# A nanobody against a clostridial DUF1284 protein

Target, a DUF1284 domain-containing protein from Clostridium sp. (possibly a single domain of it): IHMIKLRPHHIMCLKFFKGVGYSDEFTKNMAQIHSTLVNGDEVISLVNGDDNICSKCPSLKNGICDSEENVSLLDRGALEALSIKTGHEYRYNDLASHRDKVLDKALHGKICSTCQWYKEGVCRL

Starting binder, a 118-residue nanobody: QVQLVQSGGGLVQAGGSLRLSCAASVRIDDILAMGWYRQAPGKQRELVADIFRSGIIDYADSGKGRFTISRDNAKNTVYLQMNRLKPEDTAVYYCHALVVLRGLEEAWGQGTQVTVSS

A model of the two together, with the target as the first chain:
Amino acid sequence: IHMIKLRPHHIMCLKFFKGVGYSDEFTKNMAQIHSTLVNGDEVISLVNGDDNICSKCPSLKNGICDSEENVSLLDRGALEALSIKTGHEYRYNDLASHRDKVLDKALHGKICSTCQWYKEGVCRL
Amino acid sequence: QVQLVQSGGGLVQAGGSLRLSCAASVRIDDILAMGWYRQAPGKQRELVADIFRSGIIDYADSGKGRFTISRDNAKNTVYLQMNRLKPEDTAVYYCHALVVLRGLEEAWGQGTQVTVSS
Repeated sequence: IHMIKLRPHHIMCLKFFKGVGYSDEFTKNMAQIHSTLVNGDEVISLVNGDDNICSKCPSLKNGICDSEENVSLLDRGALEALSIKTGHEYRYNDLASHRDKVLDKALHGKICSTCQWYKEGVCRL
Repeated sequence: QVQLVQSGGGLVQAGGSLRLSCAASVRIDDILAMGWYRQAPGKQRELVADIFRSGIIDYADSGKGRFTISRDNAKNTVYLQMNRLKPEDTAVYYCHALVVLRGLEEAWGQGTQVTVSS
């Protein structure tokens, strides 16, 4: 059984996904993952580095995103804010419920302030 | 480079309505999101509404229930219908578009004044 892998800040991105992205292939992949997670009862693996959403990103080369320094910073923020750990498995719906209970505008900014999607207002509470 | 040309706006009494228009220089289907921001004197620019290429719409709380964003792909135009206007809605309204070139990039319209008198 192949478990969906998610890097930590993608927990935030899935909440705010608006059906658009960096390319049509990226967007289709993220939409499929989003639908699977929202409509199912999936257990995910929380990972360091590239994940199943990254696998179709046009900026991913040999497992490295062209903005990896920035996205690693976002991951660290998400880990701290949500009190979760890479290398662990989580039921996505429990993780999403926890995120939604603790998330306010201040915490959202603390996690995502350097993300261009956040800065442009795509991801807002 | 995307250019956005706004029309509409003006002076209206409280309770009235206005429709803002924003025409894009490219097909609206090629833009990831279009929408409206506003800036009142002495305040920061804030989101009013976005419509995404996917059809998802995001409204700020201040105008939710009173404002409606829509698009006409044939005219490459996005509209903001503003009903039951309040003096608090007085601001310069800016059309905004989000595109992907080398990353996320934005374009802004020239701005239009909306003034709601009591």

The site combined the target's Lys18–Tyr22 loop and nearby helical Asp24 with Gln116, Trp117 and Glu120 in a helix and Val122 and Arg124 in the loop beyond. The nanobody set CDR2 mainly against the Lys18 loop, CDR3 against the Trp117 helix, and Leu32 of CDR1 between them. Numbering runs sequentially along each chain and follows no antibody scheme.

All structures and binding outcomes here were computed, not measured. Each design was built on the best so far, the incumbent, and compared with it. Substitutions always refer to the binder.

## Val100Pro

With Val100Pro, predicted affinity stayed about level with the incumbent's. Val100, in CDR3, had only grazed the target's Gly21 and Tyr22, and proline made no lasting contact. There was apparently little to lose at this edge of the interface, even with a residue that restricts the backbone. The starting design remained the incumbent.

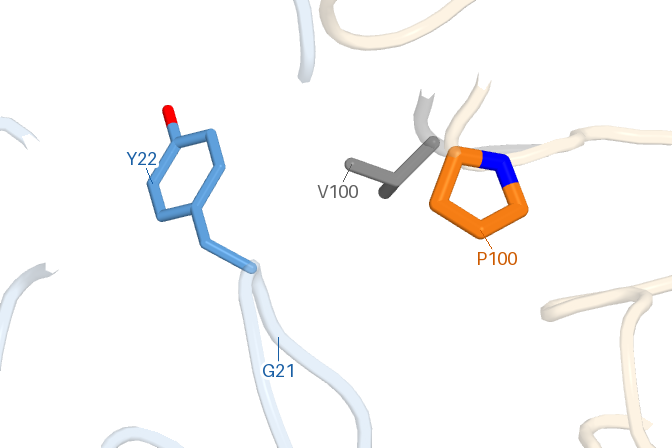
Val100Pro beside the target's Gly21 and Tyr22, with the old side chain gray, the new one orange and target residues blue. Each close-up shows one of several predicted models, with close polar atoms joined by dashes; the description keeps to bonds found in a majority of the models.

## Arg53Glu

Arg53Glu made for a worse predicted binder. Arg53, in CDR2, had formed a salt bridge with the target's Asp24, whereas the variant could not be placed reliably on the target. Reversing the charge would set one carboxylate against another, a likely cause of the loss. Arginine was kept.

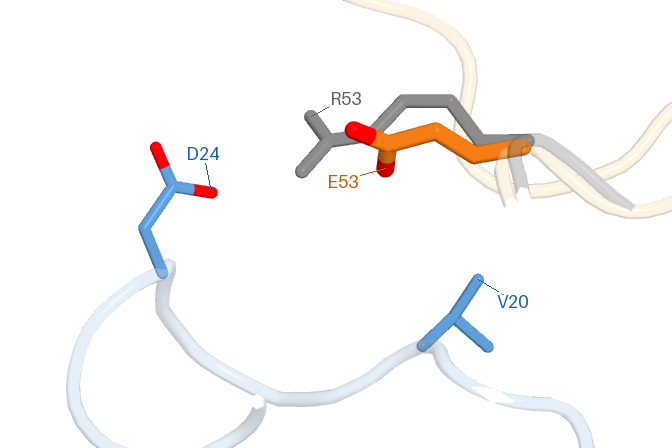
Arg53Glu laid onto the earlier design's pose, near the target's Val20 and Asp24.

## Leu32Trp/Leu98Phe

Leu32Trp/Leu98Phe pushed computed binding downward. Leu32 in CDR1 had rested against the target's Val20 and Trp117, and Leu98 in CDR3 against Trp117 and Glu120. With both enlarged, no dependable binding mode emerged. The rigid aromatic rings may have crowded the region around Trp117, though neither could be blamed individually. Both leucines stayed.

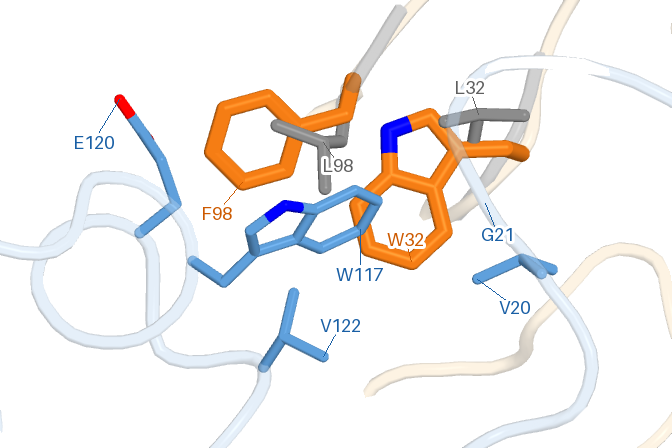
Leu32Trp/Leu98Phe laid onto the earlier design's pose, with the target's Val20, Trp117, Glu120 and Val122.

## Arg53Lys/Asp58Glu

The Arg53Lys/Asp58Glu variant was predicted to be beneficial. In CDR2, Asp58 had lain against the target's Lys18 and formed a salt bridge with Arg124. Glu58 kept these interactions and also paired its charge with Lys18, plausibly because the extra methylene extended its reach. Lys53 merely brushed the target's Val20 and Asp24 in this model, giving up arginine's salt bridge. The contacts pointed to Glu58 as the source of the gain, but neither substitution was tested alone. The pair became the incumbent.

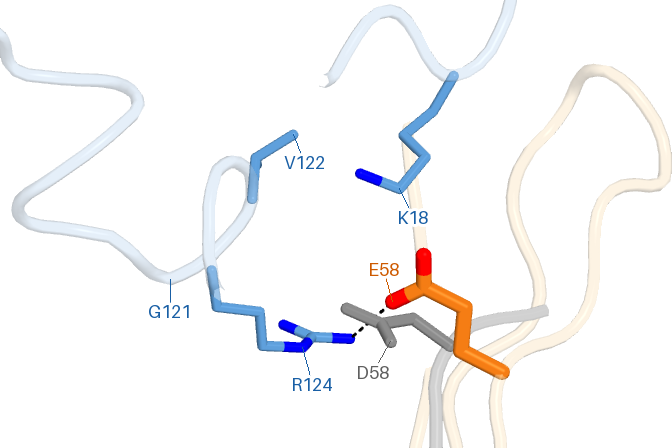
Asp58Glu with the target's Lys18, Val122 and Arg124.

## Asp50Gln/Lys53Phe

Under Asp50Gln/Lys53Phe, predicted affinity fell far below the incumbent's. In the incumbent, Asp50 of CDR2 formed a salt bridge with the target's Arg124, while Lys53 lay loosely by Val20 and Asp24. The variant had no trustworthy placement. It had lost a negative charge facing an arginine and a positive charge near an aspartate, and either or both could have mattered. It was discarded.

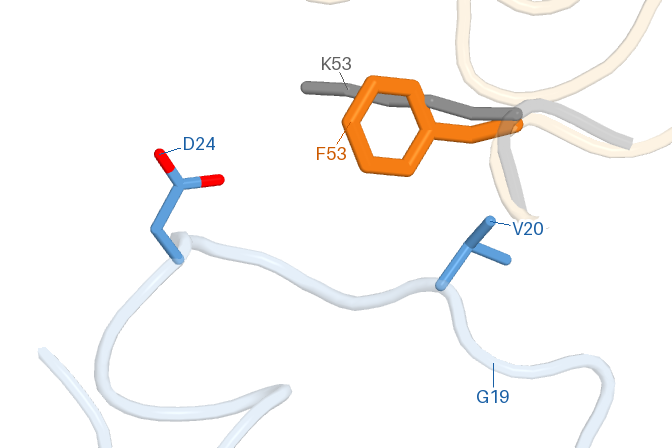
Lys53Phe laid onto the earlier design's pose, near the target's Gly19, Val20 and Asp24.

## Leu32Val

Against this target, Leu32Val gave a better predicted binder. The shorter CDR1 side chain touched the same target residues as leucine, Val20 and Trp117. The visible difference lay in CDR3, where Val100 now settled against the target's Tyr22 and Trp117. A compact, β-branched residue at 32 may have let the neighbouring loops fit more closely. Val32 was carried forward.

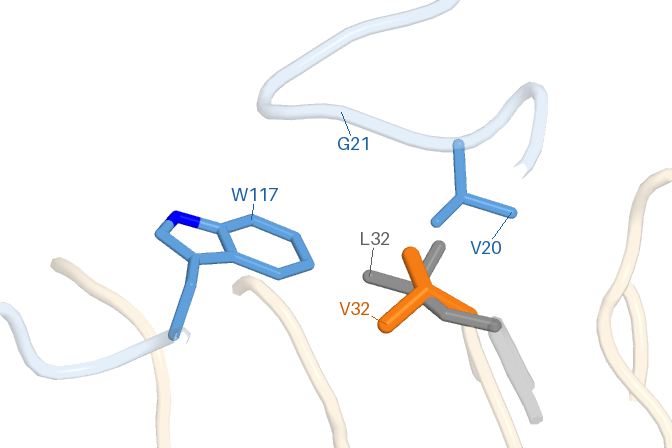
Leu32Val with the target's Val20, Gly21 and Trp117.

## Glu106Ser

Glu106Ser moved modelled binding upward. Glu106, in CDR3, had pressed against the target's Glu120, bringing like charges together. Serine replaced that contact with a hydrogen bond to the same residue. Relief of repulsion was the likely benefit, since a small, neutral hydroxyl can sit comfortably beside a carboxylate. Ser106 joined the incumbent.

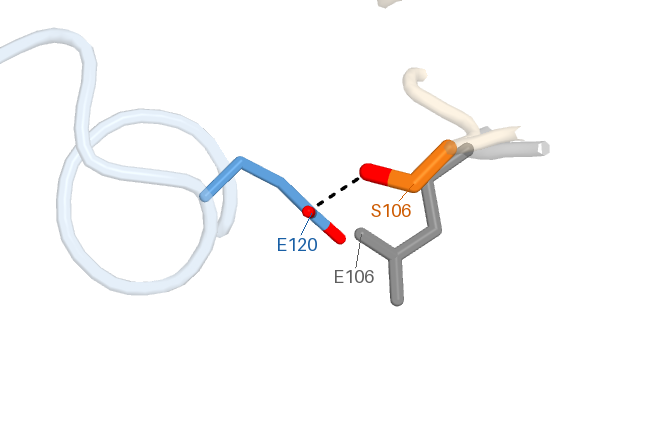
Glu106Ser beside the target's Glu120.

## Ala33Tyr

The computed verdict on Ala33Tyr was strongly detrimental. Ala33, in CDR1, had no persistent contact with the target, yet with tyrosine there the complex could not be modelled with confidence. Lack of contact evidently did not guarantee spare room, and the large ring may have disturbed neighbouring side chains that did engage the target. Alanine was retained.

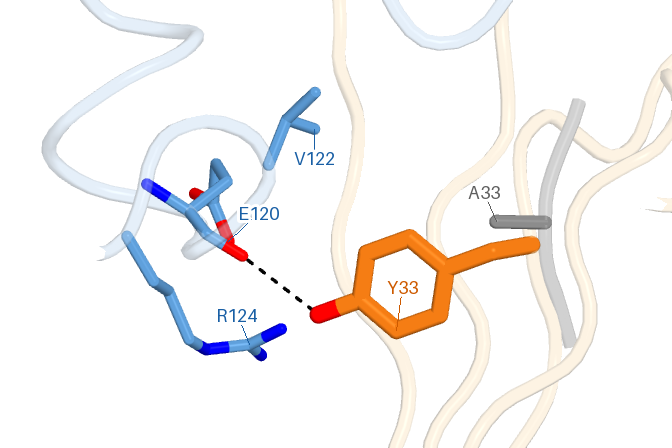
Ala33Tyr with the target's Glu120, Val122 and Arg124.

## His96Arg

With His96Arg, predicted affinity improved over the incumbent's. His96, at the base of CDR3, had scarcely reached the target's Glu120, whereas the longer arginine donated a hydrogen bond to that residue's backbone. There were apparent costs: Arg96 came near the like-charged target Arg124, and binder residues Val32 and Val100 lost contact with Trp117. The new hydrogen bond presumably outweighed them, and Arg96 was adopted.

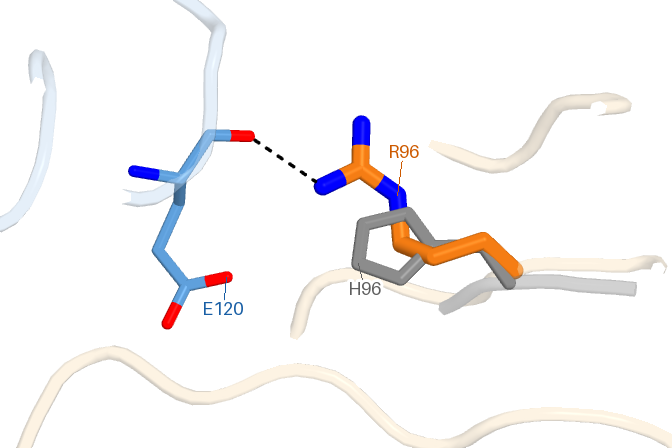
His96Arg beside the target's Glu120.

## Asp50Glu/Glu105Pro

Asp50Glu/Glu105Pro yielded a binder expected to be weaker. Glu50 preserved the salt bridge that Asp50 had made with the target's Arg124. In CDR3, Glu105 had only skimmed the target's Glu120, and proline made no stable contact, while the adjacent Leu104 lost its packing against Glu120. Proline may have reshaped the loop, or the longer acid may have fitted less well; the design could not separate these possibilities. Neither substitution was kept.

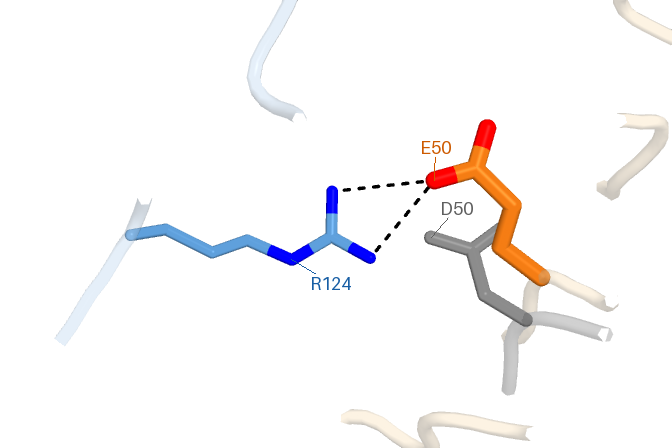
Asp50Glu beside the target's Arg124.

## Val32Ile

Val32Ile left predicted binding essentially where it was. Val32 by now touched only the target's Val20, and isoleucine's additional carbon restored contact with Trp117. That contact brought no evident benefit. Both β-branched residues seemed to suit this CDR1 position, suggesting that shape mattered more than size alone. Valine stayed.

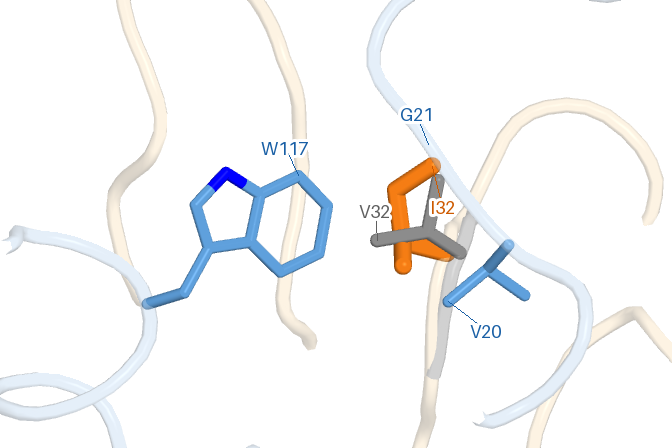
Val32Ile with the target's Val20, Gly21 and Trp117.

## Ala33Tyr

Ala33Tyr, now in the presence of Arg96, was predicted to be detrimental. Tyrosine, like alanine, held no steady contact with the target, but the interface shifted elsewhere. Val32 regained the target's Trp117, framework residue Leu47 came off Arg124, and Glu58 no longer packed against Lys18. Arg96 also moved away from Arg124. The ring thus appeared to act indirectly, unsettling other contacts while adding none of its own. Ala33 remained.

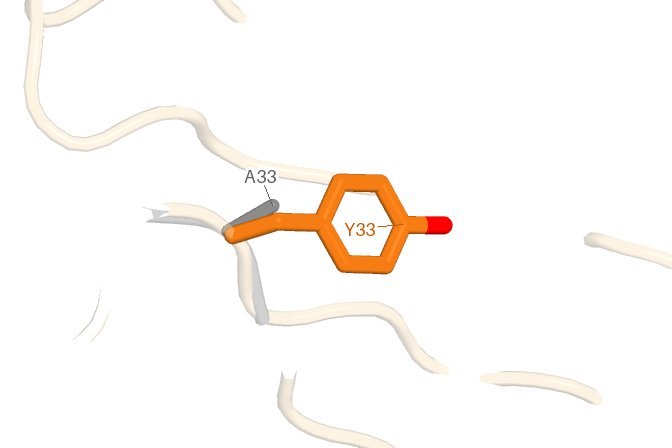
Ala33Tyr, with no target residue close enough to be drawn.

## Ser106Lys

With Ser106Lys, the incumbent's predicted affinity was roughly retained. Lysine exchanged serine's hydrogen bond to the target's Glu120 for packing and a salt bridge, and the binder's Val32 and Val100 returned to Trp117. Despite these additions there was no clear gain, perhaps because immobilizing and desolvating a lysine offsets its attraction. The earlier benefit at this CDR3 position probably came mainly from removing the acid. Serine was kept.

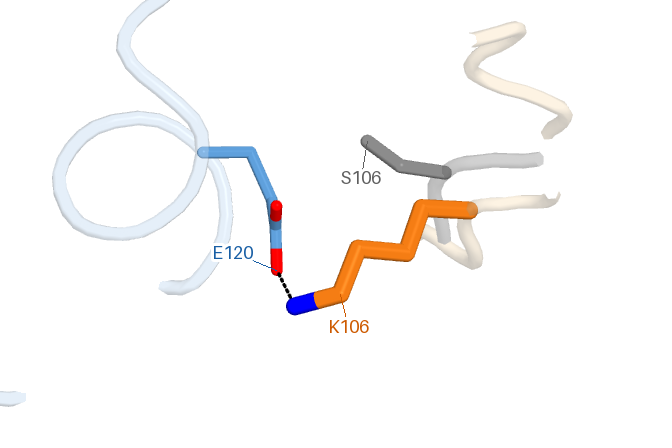
Ser106Lys beside the target's Glu120.

## Leu104Ile

Leu104Ile made for a practically unchanged binder in the prediction. Leucine and isoleucine at this CDR3 position both lay across the target's Gln116, Trp117 and Glu120. That helical surface appeared to accept an aliphatic side chain of this size regardless of where it branched. Leu104 stayed in the incumbent.

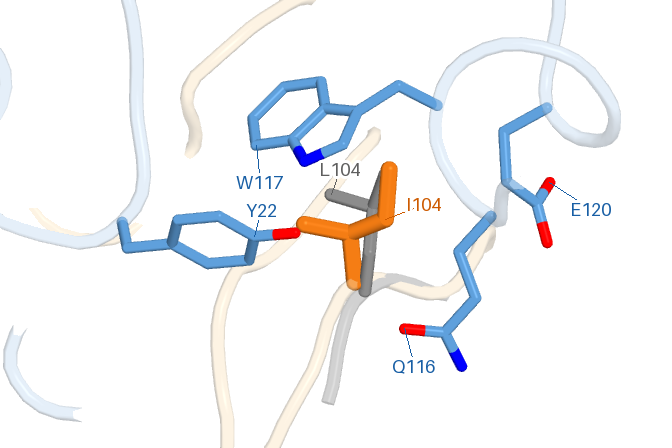
Leu104Ile with the target's Tyr22, Gln116, Trp117 and Glu120.

## Arg96Asn/Leu104Val

Arg96Asn/Leu104Val lowered computed binding. Both CDR3 side chains were shortened, and both lost the target's Glu120. Asn96 had no regular contact in place of arginine's hydrogen bond to the backbone, and Val104 reached only Gln116 and Trp117. Neither renewed contact between the binder's Val100 and Trp117 nor removal of the positive charge near Arg124 compensated. Reach toward Glu120 seemed important, although the loss could not be divided between the substitutions. The pair was rejected.

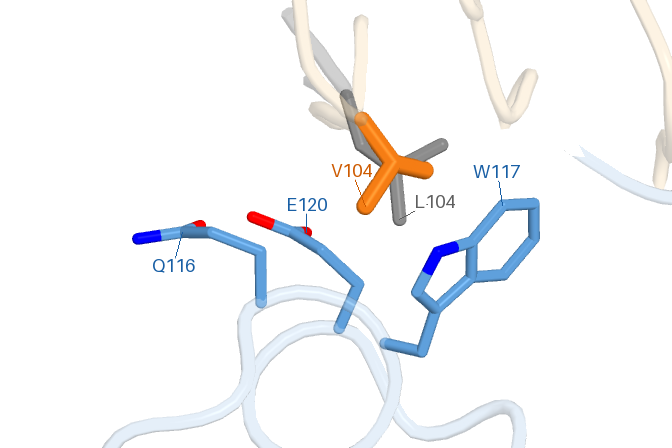
Leu104Val with the target's Gln116, Trp117 and Glu120.

## Leu98Phe

On its own, Leu98Phe was judged detrimental to predicted binding. Leu98, in CDR3, had packed against the target's Glu120, and phenylalanine extended the contact to Val122. The binder's Val100 regained Trp117, and Arg96 drew away from the target's Arg124. These seemingly favorable changes did not explain the decline. Together with the earlier Leu32Trp/Leu98Phe design, the result suggested a poor fit for the ring here. Leucine was retained.

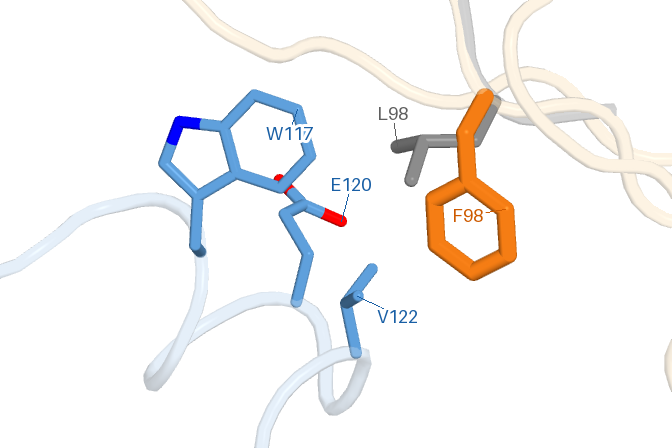
Leu98Phe with the target's Trp117, Glu120 and Val122.

## Ser54Asn

With Ser54Asn, modelled affinity diminished relative to the incumbent's. Ser54, in CDR2, had hydrogen-bonded to the backbone of the target's Lys18 while fitting against Gly19. Asparagine kept the hydrogen bond but lost the Gly19 contact. Glycine leaves the main chain open to close approach, which the small serine probably exploited better than an amide could. Ser54 stayed.

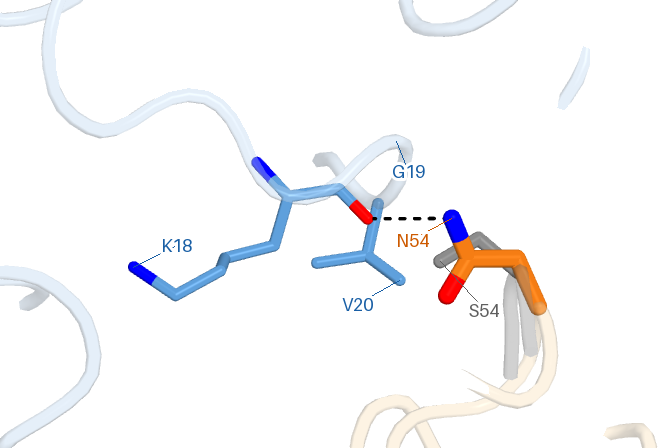
Ser54Asn with the target's Lys18, Gly19 and Val20.

## Ile56Ser/Ser106Thr

Ile56Ser/Ser106Thr produced a poorer predicted binder. Ile56, in CDR2, had packed against the target's Lys18, which serine hardly reached. Thr106 maintained the CDR3 hydrogen bond to the target's Glu120, and the binder's Tyr37 gained one to Arg124. Lysine's long hydrocarbon stem makes a useful nonpolar surface, so loss of the isoleucine was the likelier cause, though it was not isolated. The incumbent stood.

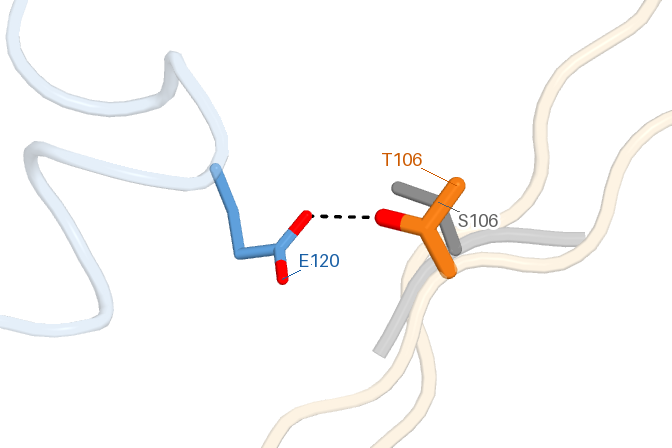
Ser106Thr beside the target's Glu120.

## The best design

The best design was the one reached with His96Arg, carrying Leu32Val/Arg53Lys/Asp58Glu/His96Arg/Glu106Ser. It was predicted to bind far better than the starting nanobody, with a confidently modelled interface in which Lys53 did form a salt bridge with the target's Asp24.

Final sequence: QVQLVQSGGGLVQAGGSLRLSCAASVRIDDIVAMGWYRQAPGKQRELVADIFKSGIIEYADSGKGRFTISRDNAKNTVYLQMNRLKPEDTAVYYCRALVVLRGLESAWGQGTQVTVSS

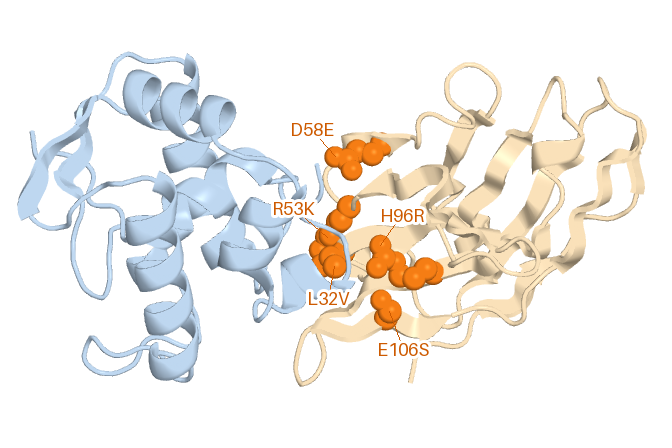
The whole final complex, with the target pale blue, the binder pale orange and side chains that differ from the start as orange spheres.

## What the predictions favored at this site

The predictions favored a CDR2 that complemented the target's charges: Asp50 facing Arg124, Glu58 spanning Lys18 and Arg124, and a basic residue at 53 facing Asp24. Nonpolar contacts accompanied these, with the binder's Ile56 on Lys18, Phe52 on Lys18, Val20 and Val122, and Leu47 on Arg124, although the last two positions were never varied. A small serine at 54 suited the target's backbone at Lys18 and Gly19.

Around the target's Glu120, the models preferred arginine at binder position 96 to reach the backbone, leucine at 98, leucine or isoleucine at 104, and serine or lysine at 106. Valine or isoleucine at 32 suited the target's Val20, while position 100, beside Tyr22, tolerated proline when tested in the starting design.

The predictions disfavored acids at 53 and 106, where they faced target carboxylates, aromatic bulk at 33 and 98, and asparagine at 54. Paired substitutions also cautioned, less conclusively, against tryptophan at 32, altering Asp50, proline at 105, and shortening the side chains at 56, 96 or 104. Extra contacts, including those with the target's Trp117, did not reliably improve predicted binding.